User: The target is the DUF86 domain-containing protein from Faecalibacillus intestinalis.

Target sequence: MKKIINDDKVLYKMVEYIKDVKEYTFDCNKEEFLEDKKTQDATVKKIELLGEMVSRLSDGFKLEHNEIQWREIKGLRNVAVHQYDSVSMEDIWDMVQEDVPTLNSALCKILEQEYEYDMRECK

Starting nanobody, numbered sequentially along the chain: QVQLVESGGGVVQTGDSLMLSCTVSGHTSSIYAAGWFRQTPRKQREFVAAITVSSGDTIYGNSVKGRFTVSRDNAKNMVYLRMNSLKPEDTAVYFCAVTERMVMVLTLPERYKYWGQGTQVTVSS

Here is the predicted structure of the unmutated complex.
Amino acid sequence: MKKIINDDKVLYKMVEYIKDVKEYTFDCNKEEFLEDKKTQDATVKKIELLGEMVSRLSDGFKLEHNEIQWREIKGLRNVAVHQYDSVSMEDIWDMVQEDVPTLNSALCKILEQEYEYDMRECK
Amino acid sequence: QVQLVESGGGVVQTGDSLMLSCTVSGHTSSIYAAGWFRQTPRKQREFVAAITVSSGDTIYGNSVKGRFTVSRDNAKNMVYLRMNSLKPEDTAVYFCAVTERMVMVLTLPERYKYWGQGTQVTVSS
Repeated sequence: MKKIINDDKVLYKMVEYIKDVKEYTFDCNKEEFLEDKKTQDATVKKIELLGEMVSRLSDGFKLEHNEIQWREIKGLRNVAVHQYDSVSMEDIWDMVQEDVPTLNSALCKILEQEYEYDMRECK
Repeated sequence: QVQLVESGGGVVQTGDSLMLSCTVSGHTSSIYAAGWFRQTPRKQREFVAAITVSSGDTIYGNSVKGRFTVSRDNAKNMVYLRMNSLKPEDTAVYFCAVTERMVMVLTLPERYKYWGQGTQVTVSS
């Protein structure tokens, strides 16, 4: 039996990690985030997991959806290693507010349109 | 500050080709990608094409894939949109835009920070 690459299940897991990021940061502003180390660490962990998921996607899927910057997202798996020399918590906050929602919408659209998932709660 | 000026628009016939140019000036060293969008009255801006600065990767909207080509000239800070096999449905104001930092999805107009004033393309039947 040949191993089947389940791109839809990888995408769904990425959406779940994004949901966690949204929940961790829902009720805080930037200043509160910058002073809350527990929330910072939890958020960074989920962002790294999101980046690790990219490696599990098939190459054909990534080429078909090249509007999503897969290489850049995969790079997020190392964000904690670089927190003190190249990536600030302000950068993480900006990404969570500005980019993560756009990725979430793109992933949910693919899951709904190509795989017929019920993503009614996806924003 | 980044400033964008589109040129090359005009009135053409169905089946014609046209090339739009976008001159990018100012503090251009931080630009991640350049994109083309278009808008007709009463509709949201539609993604047309984008190109990343460092890798030169290109992305196309489904309605233009195979007919349009985005390219750039780094030495001149120019971005181009070659439009072949034009249809009346391609009639719109075309905008050049850039984003300054990496973004995860390049098709979304809200992620582009600087915009040109637009150039009109009209395709007659």

All structures and binding changes here are computational predictions, not experimental observations.

What does M104F do? In the binder's CDR3, M104 lies against target I73, M95, D99, V100 and L103, and its backbone hydrogen-bonds to Q69 and D99.

Reply: This mutant ranks higher and becomes the reference. F104 keeps the backbone bond to target Q69 and adds contacts with E72 and L76, while losing V100 and the hydrogen bond to D99. The ring probably fills this largely hydrophobic pocket between helices better.

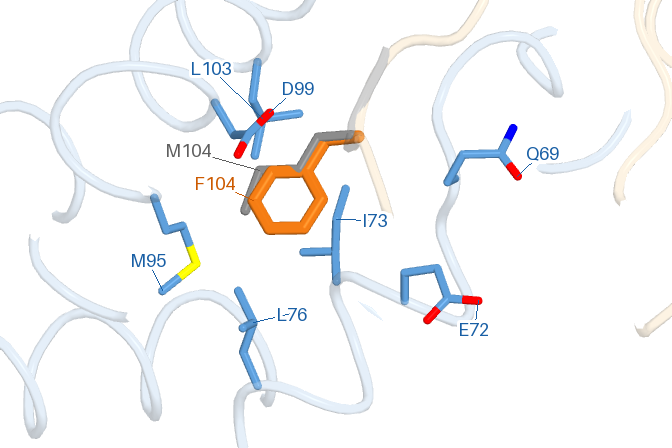
M104F beside target I73, L76, M95 and L103, with the old side chain gray, the new one orange and target residues blue. Throughout, dashed lines are the polar contacts of just the one model drawn; a bond that most other predictions lack is treated as absent in the text.

User: What about Y32R with T52Q? In CDR1, Y32 hydrogen-bonds to target Q69 and E72 and rests on E72, while T52 in CDR2 only grazes Q69.

Reply: The pair ranks lower. R32 forms a salt bridge with target E72, and Q52 a hydrogen bond with Q69. These may not make up for the tyrosine's fit, though either substitution could be responsible.

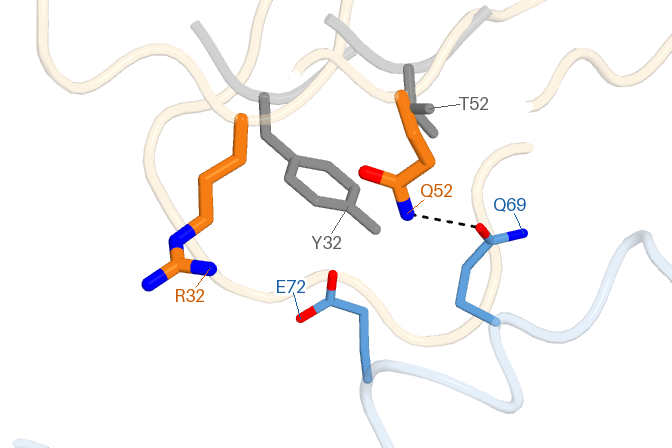
Y32R and T52Q with target Q69 and E72.

User: And S55E, M102Y and L106Y? Binder S55 hydrogen-bonds to target R71, and M102 touches E72. L106 lies on Q69 and pairs its backbone with that of E67.

Reply: That mutant ranks far lower. It has no reliably modelled pose, so contacts cannot show which substitution does the damage.

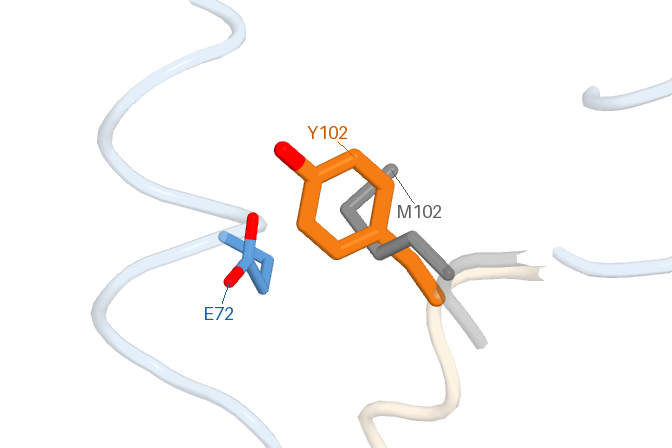
M102Y near target E72, overlaid on the reference pose.

User: How does I59M fare? In CDR2, I59 sits against the target's loop residues N66 and E67.

Reply: It ranks lower. M59 touches the same residues, so the contacts leave the drop unexplained. Isoleucine's stiffer, branched shape may suit this loop better.

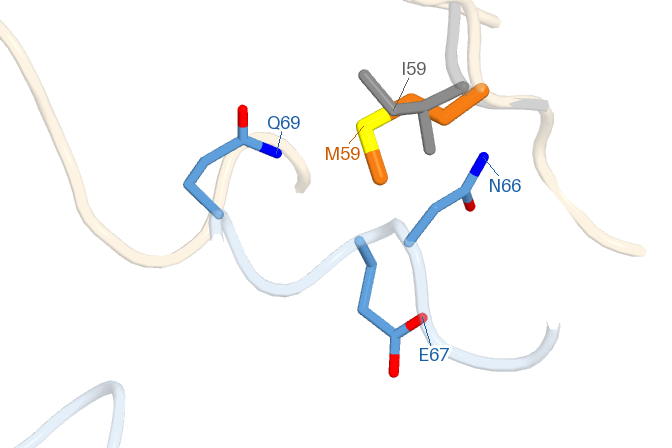
I59M beside target N66, E67 and Q69.

User: What if Y32I, I59L and R101P come together? Binder Y32 bonds to target Q69 and E72, I59 meets N66 and E67, and R101 in CDR3 forms salt bridges with E98 and D99.

Reply: The combination ranks lower. L59 keeps its partners, but I32 and P101 make no lasting contact. Binder D57, M102 and T107 also lose their hold on target R71, E72 and E67, respectively. That suggests a wider loosening, which cannot be assigned to one substitution.

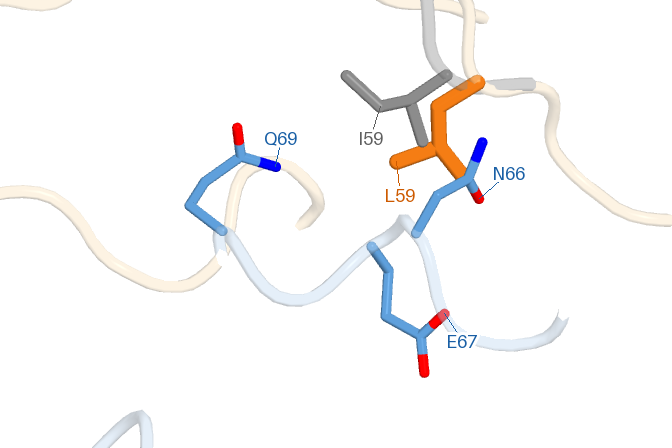
I59L beside target N66, E67 and Q69.

User: What happens with F104D, L106I and T107S? Binder F104 fills the pocket, L106 contacts target E67 and Q69, and T107 leans on E67.

Reply: This ranks far lower, and the binder cannot be placed with confidence. Burying aspartate's charge in a hydrophobic pocket beside target D99 is a plausible cost, but the other substitutions may contribute.

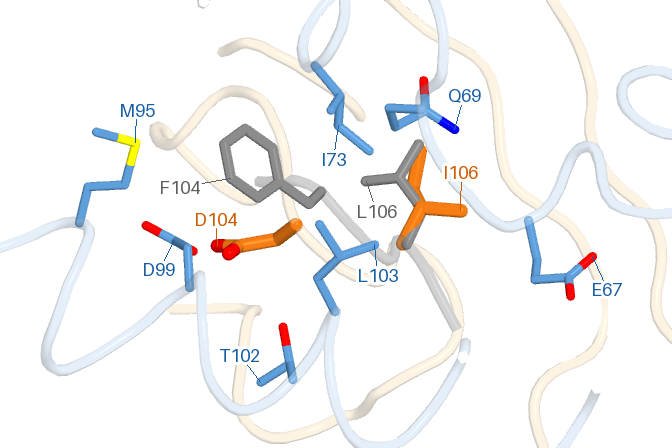
F104D and L106I overlaid on the reference pose, with target E67, Q69, I73, M95 and D99.

User: How about T58E with T107N? The backbone of T58, in CDR2, hydrogen-bonds to target N66, and T107 touches E67.

Reply: Together they rank higher, and both enter the reference. E58 keeps the backbone bond and N107 still touches target E67, so the contacts offer no explanation for the gain.

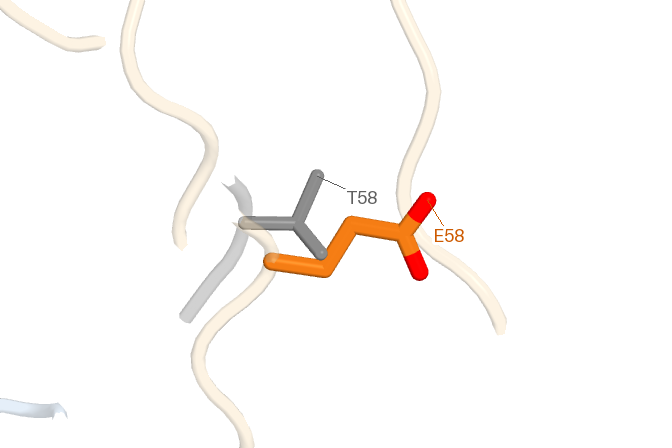
T58E, with no target residue near enough to be drawn.

User: What does L106K do? Binder L106 rests on target Q69, with its backbone bonded to E67.

Reply: It ranks far lower, with no trustworthy pose. Although lysine might seem a good partner for acidic target E67, this position appears to prefer leucine's compact, nonpolar shape.

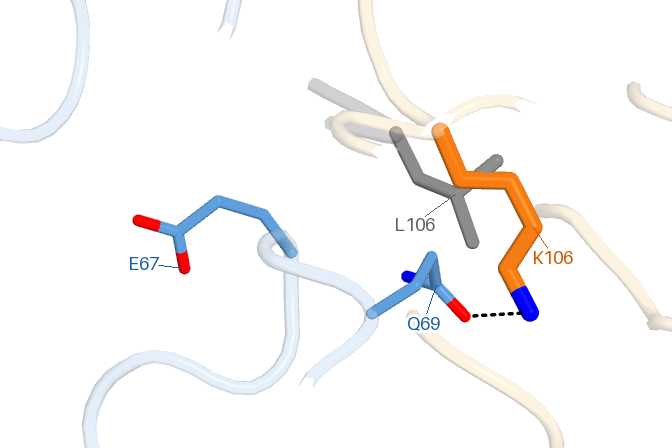
L106K with target E67 and Q69.

User: And L106K combined with R101H and M102P? Besides L106's contacts with target E67 and Q69, these involve R101's salt bridges to E98 and D99 and M102's contact with E72.

Reply: The mutant ranks far lower, and its placement is uncertain. L106K alone is enough for a large drop, so this says little about the other two.

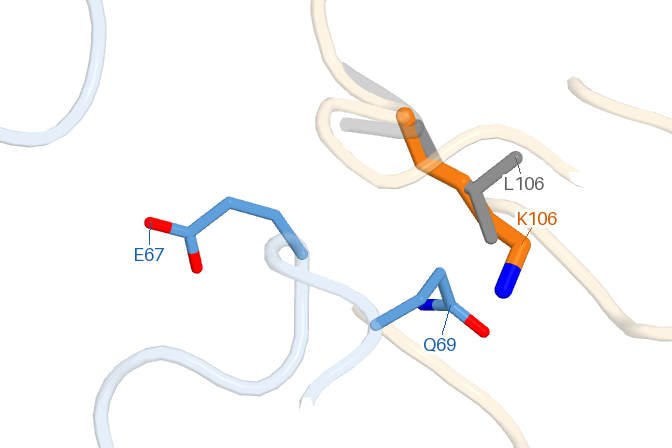
L106K overlaid on the reference pose, near target E67 and Q69.

User: What about F104A? The binder's ring touches target E72, I73, L76, M95, D99 and L103.

Reply: Alanine ranks far lower. It keeps the backbone bond to target Q69 and adds one to D99, but nestles against only I73 and D99. New contacts from binder V105 to L103 and R111 to E98 do not compensate. Leaving the pocket mostly empty is the likely cost.

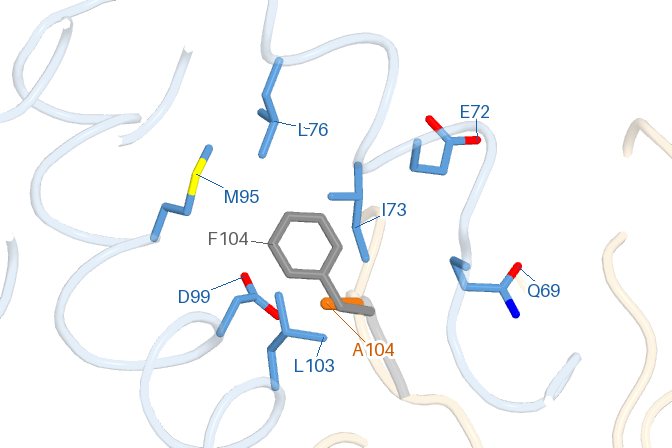
F104A among target I73, L76, M95, D99 and L103.

User: How does L108V compare? In CDR3, L108 lies against T102 on a target helix.

Reply: It ranks higher and is the new reference. V108 has no persistent target contact, but binder V105 now reaches target L103. A smaller side chain may let the neighboring part of CDR3 settle closer to the helix.

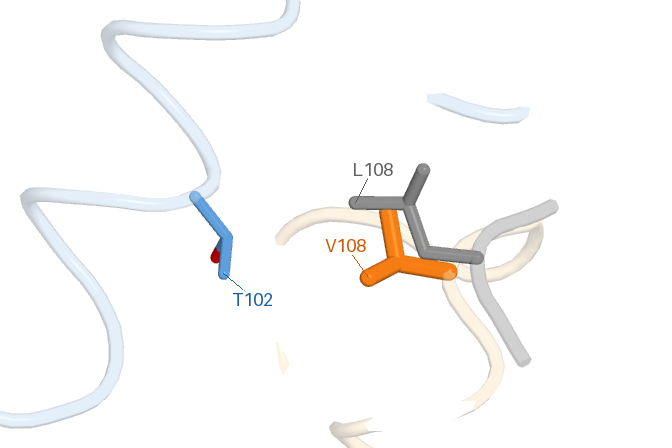
L108V near target T102.

User: What of Y32R, T52I and F104L? Binder Y32 bonds to target Q69 and E72, T52 brushes Q69, and F104 occupies the pocket.

Reply: They rank far lower. R32 holds no stable contact and I52 still only brushes Q69. L104 loses target L76, M95 and L103, while binder V108 gains T102 and R111 bonds to the E98 backbone. An underfilled pocket would agree with the alanine result, but losing Y32 may matter too.

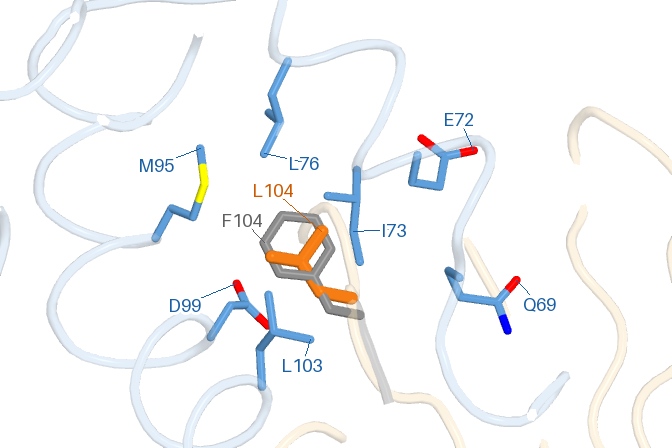
F104L among target E72, I73, L76, M95 and L103.

User: What about E100Q, M102P and R111Q, all in CDR3? E100 has no lasting target contact, and M102 touches target E72. R111 lies against E98 and T102 and forms a salt bridge with D99.

Reply: This mutant ranks higher, so the reference takes all three. Q100 still makes no steady contact, P102 keeps target E72, and Q111 touches only T102, which binder V105 now also meets. Proline may stiffen the loop favorably, though no substitution is isolated. The R111 salt bridge appears dispensable in this combination.

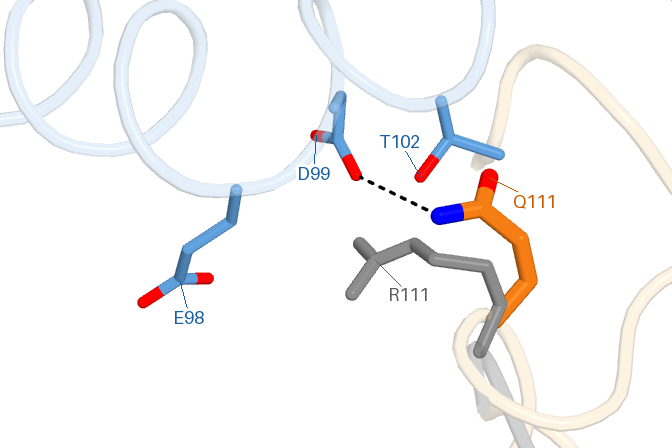
R111Q with target E98, D99 and T102.

User: And Y32L, L106Y and Q111L? Binder Y32 engages target Q69 and E72, L106 meets E67 and Q69, and Q111 touches T102.

Reply: The set ranks far lower and yields no dependable pose. Both mutants containing L106Y behave this way, which casts suspicion on it without isolating it.

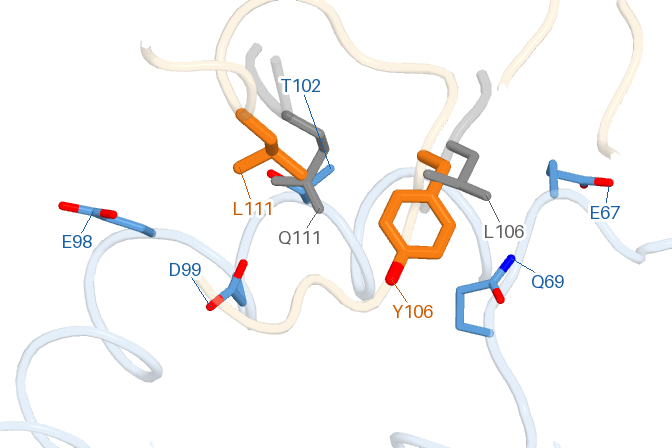
L106Y and Q111L with target E67, Q69, E98, D99 and T102.

User: What does Y32V do alone? The binder's tyrosine hydrogen-bonds to target Q69 and E72 and lies against E72.

Reply: It ranks lower. V32 makes no sustained contact, probably because it is too short and has no hydroxyl to offer these polar residues.

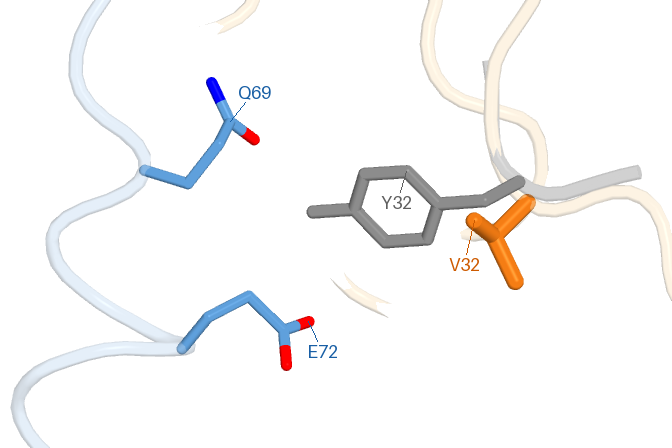
Y32V near target Q69 and E72.

User: How about I59V with F104R? Binder I59 touches target N66 and E67, and F104 sits in the pocket bordered by D99.

Reply: This pair ranks far lower. V59 keeps its contacts. R104 retains the backbone bond and forms a salt bridge with target D99, but loses E72, L76, M95 and L103. A charge pair seems a poor trade for the ring's packing, although I59V may share the blame.

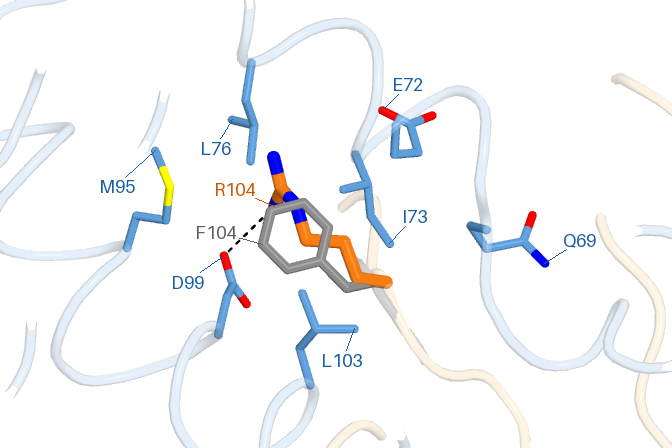
F104R among target I73, L76, M95, D99 and L103.

User: What happens with P102Y? Binder P102 rests on target E72.

Reply: Tyrosine ranks lower. It contacts target D91 and M95 instead of E72. Binder Y32 gains packing against Q69 but loses its hydrogen bond to E72, and Q111 gains one to T102. The weakened contact with E72 may outweigh the additions.

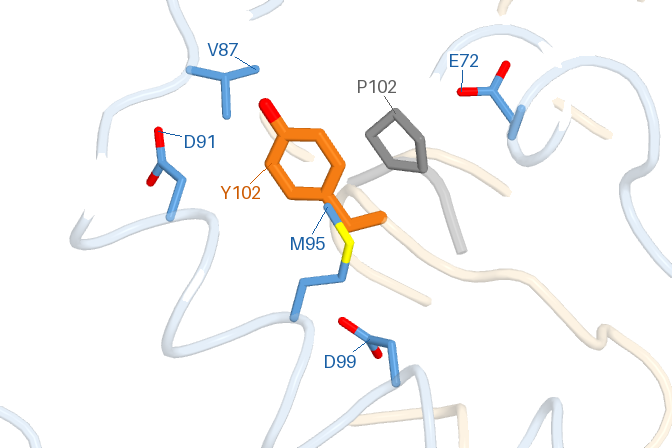
P102Y with target E72, D91 and M95.

User: And L106W? Binder L106 lies on target Q69 and pairs backbones with E67.

Reply: It ranks far lower. W106 keeps both interactions and also presses against target E67, but binder E58 loses its backbone bond to N66 and I59 loses E67. The bulky ring probably crowds CDR2 away from the target loop.

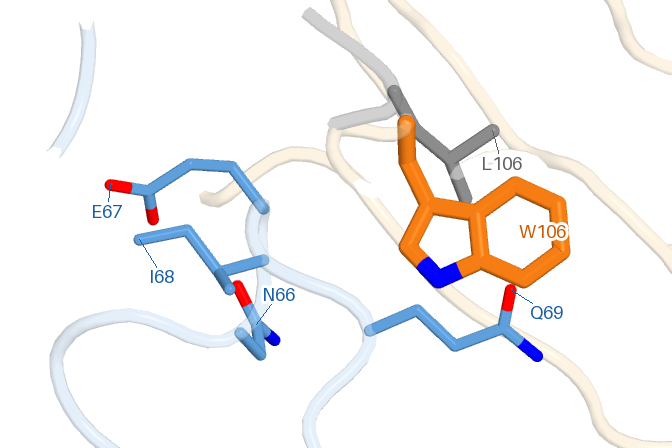
L106W beside target N66, E67, I68 and Q69.

User: Which design is best overall, and what does this target want from a binder?

Reply: The best carries T58E, E100Q, M102P, M104F, T107N, L108V and R111Q. It ranks far higher than the start, and its interface is predicted with confidence.

Its sequence: QVQLVESGGGVVQTGDSLMLSCTVSGHTSSIYAAGWFRQTPRKQREFVAAITVSSGDEIYGNSVKGRFTVSRDNAKNMVYLRMNSLKPEDTAVYFCAVTQRPVFVLNVPEQYKYWGQGTQVTVSS

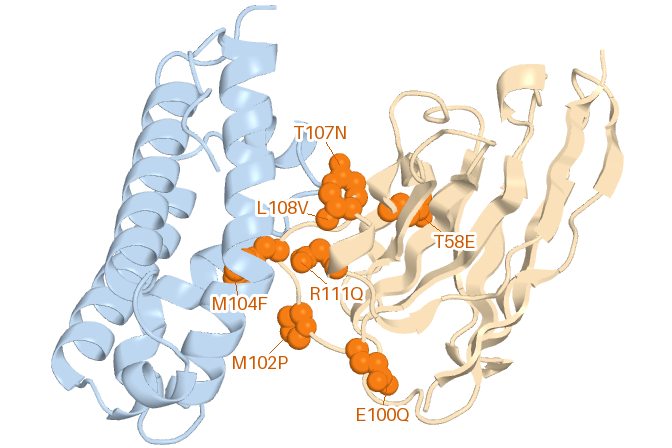
The final complex, with the target pale blue, the binder pale orange and side chains that differ from the start as orange spheres.

The predictions favor a CDR3 whose backbone pairs with target Q69 and E67 through binder positions 104 and 106. Of the residues tried, phenylalanine does best at 104, filling the pocket lined by target I73, L76, M95 and L103, and medium-sized, nonpolar leucine does best at 106.

Around that core, they favor binder Y32 for hydrogen bonds to target Q69 and E72, branched I59 against N66 and E67, and valine over leucine at 108. The best design also sets binder R101 against target E98 and D99, P102 against E72, and V105 against T102, L103 and A106, although their separate contributions are less certain.

The predictions argue against small or charged residues at binder 104, lysine or large rings at 106, short aliphatic residues at 32 and tyrosine at 102. Even on this acidic surface, they give no support to trading a well-fitted ring for a new salt bridge.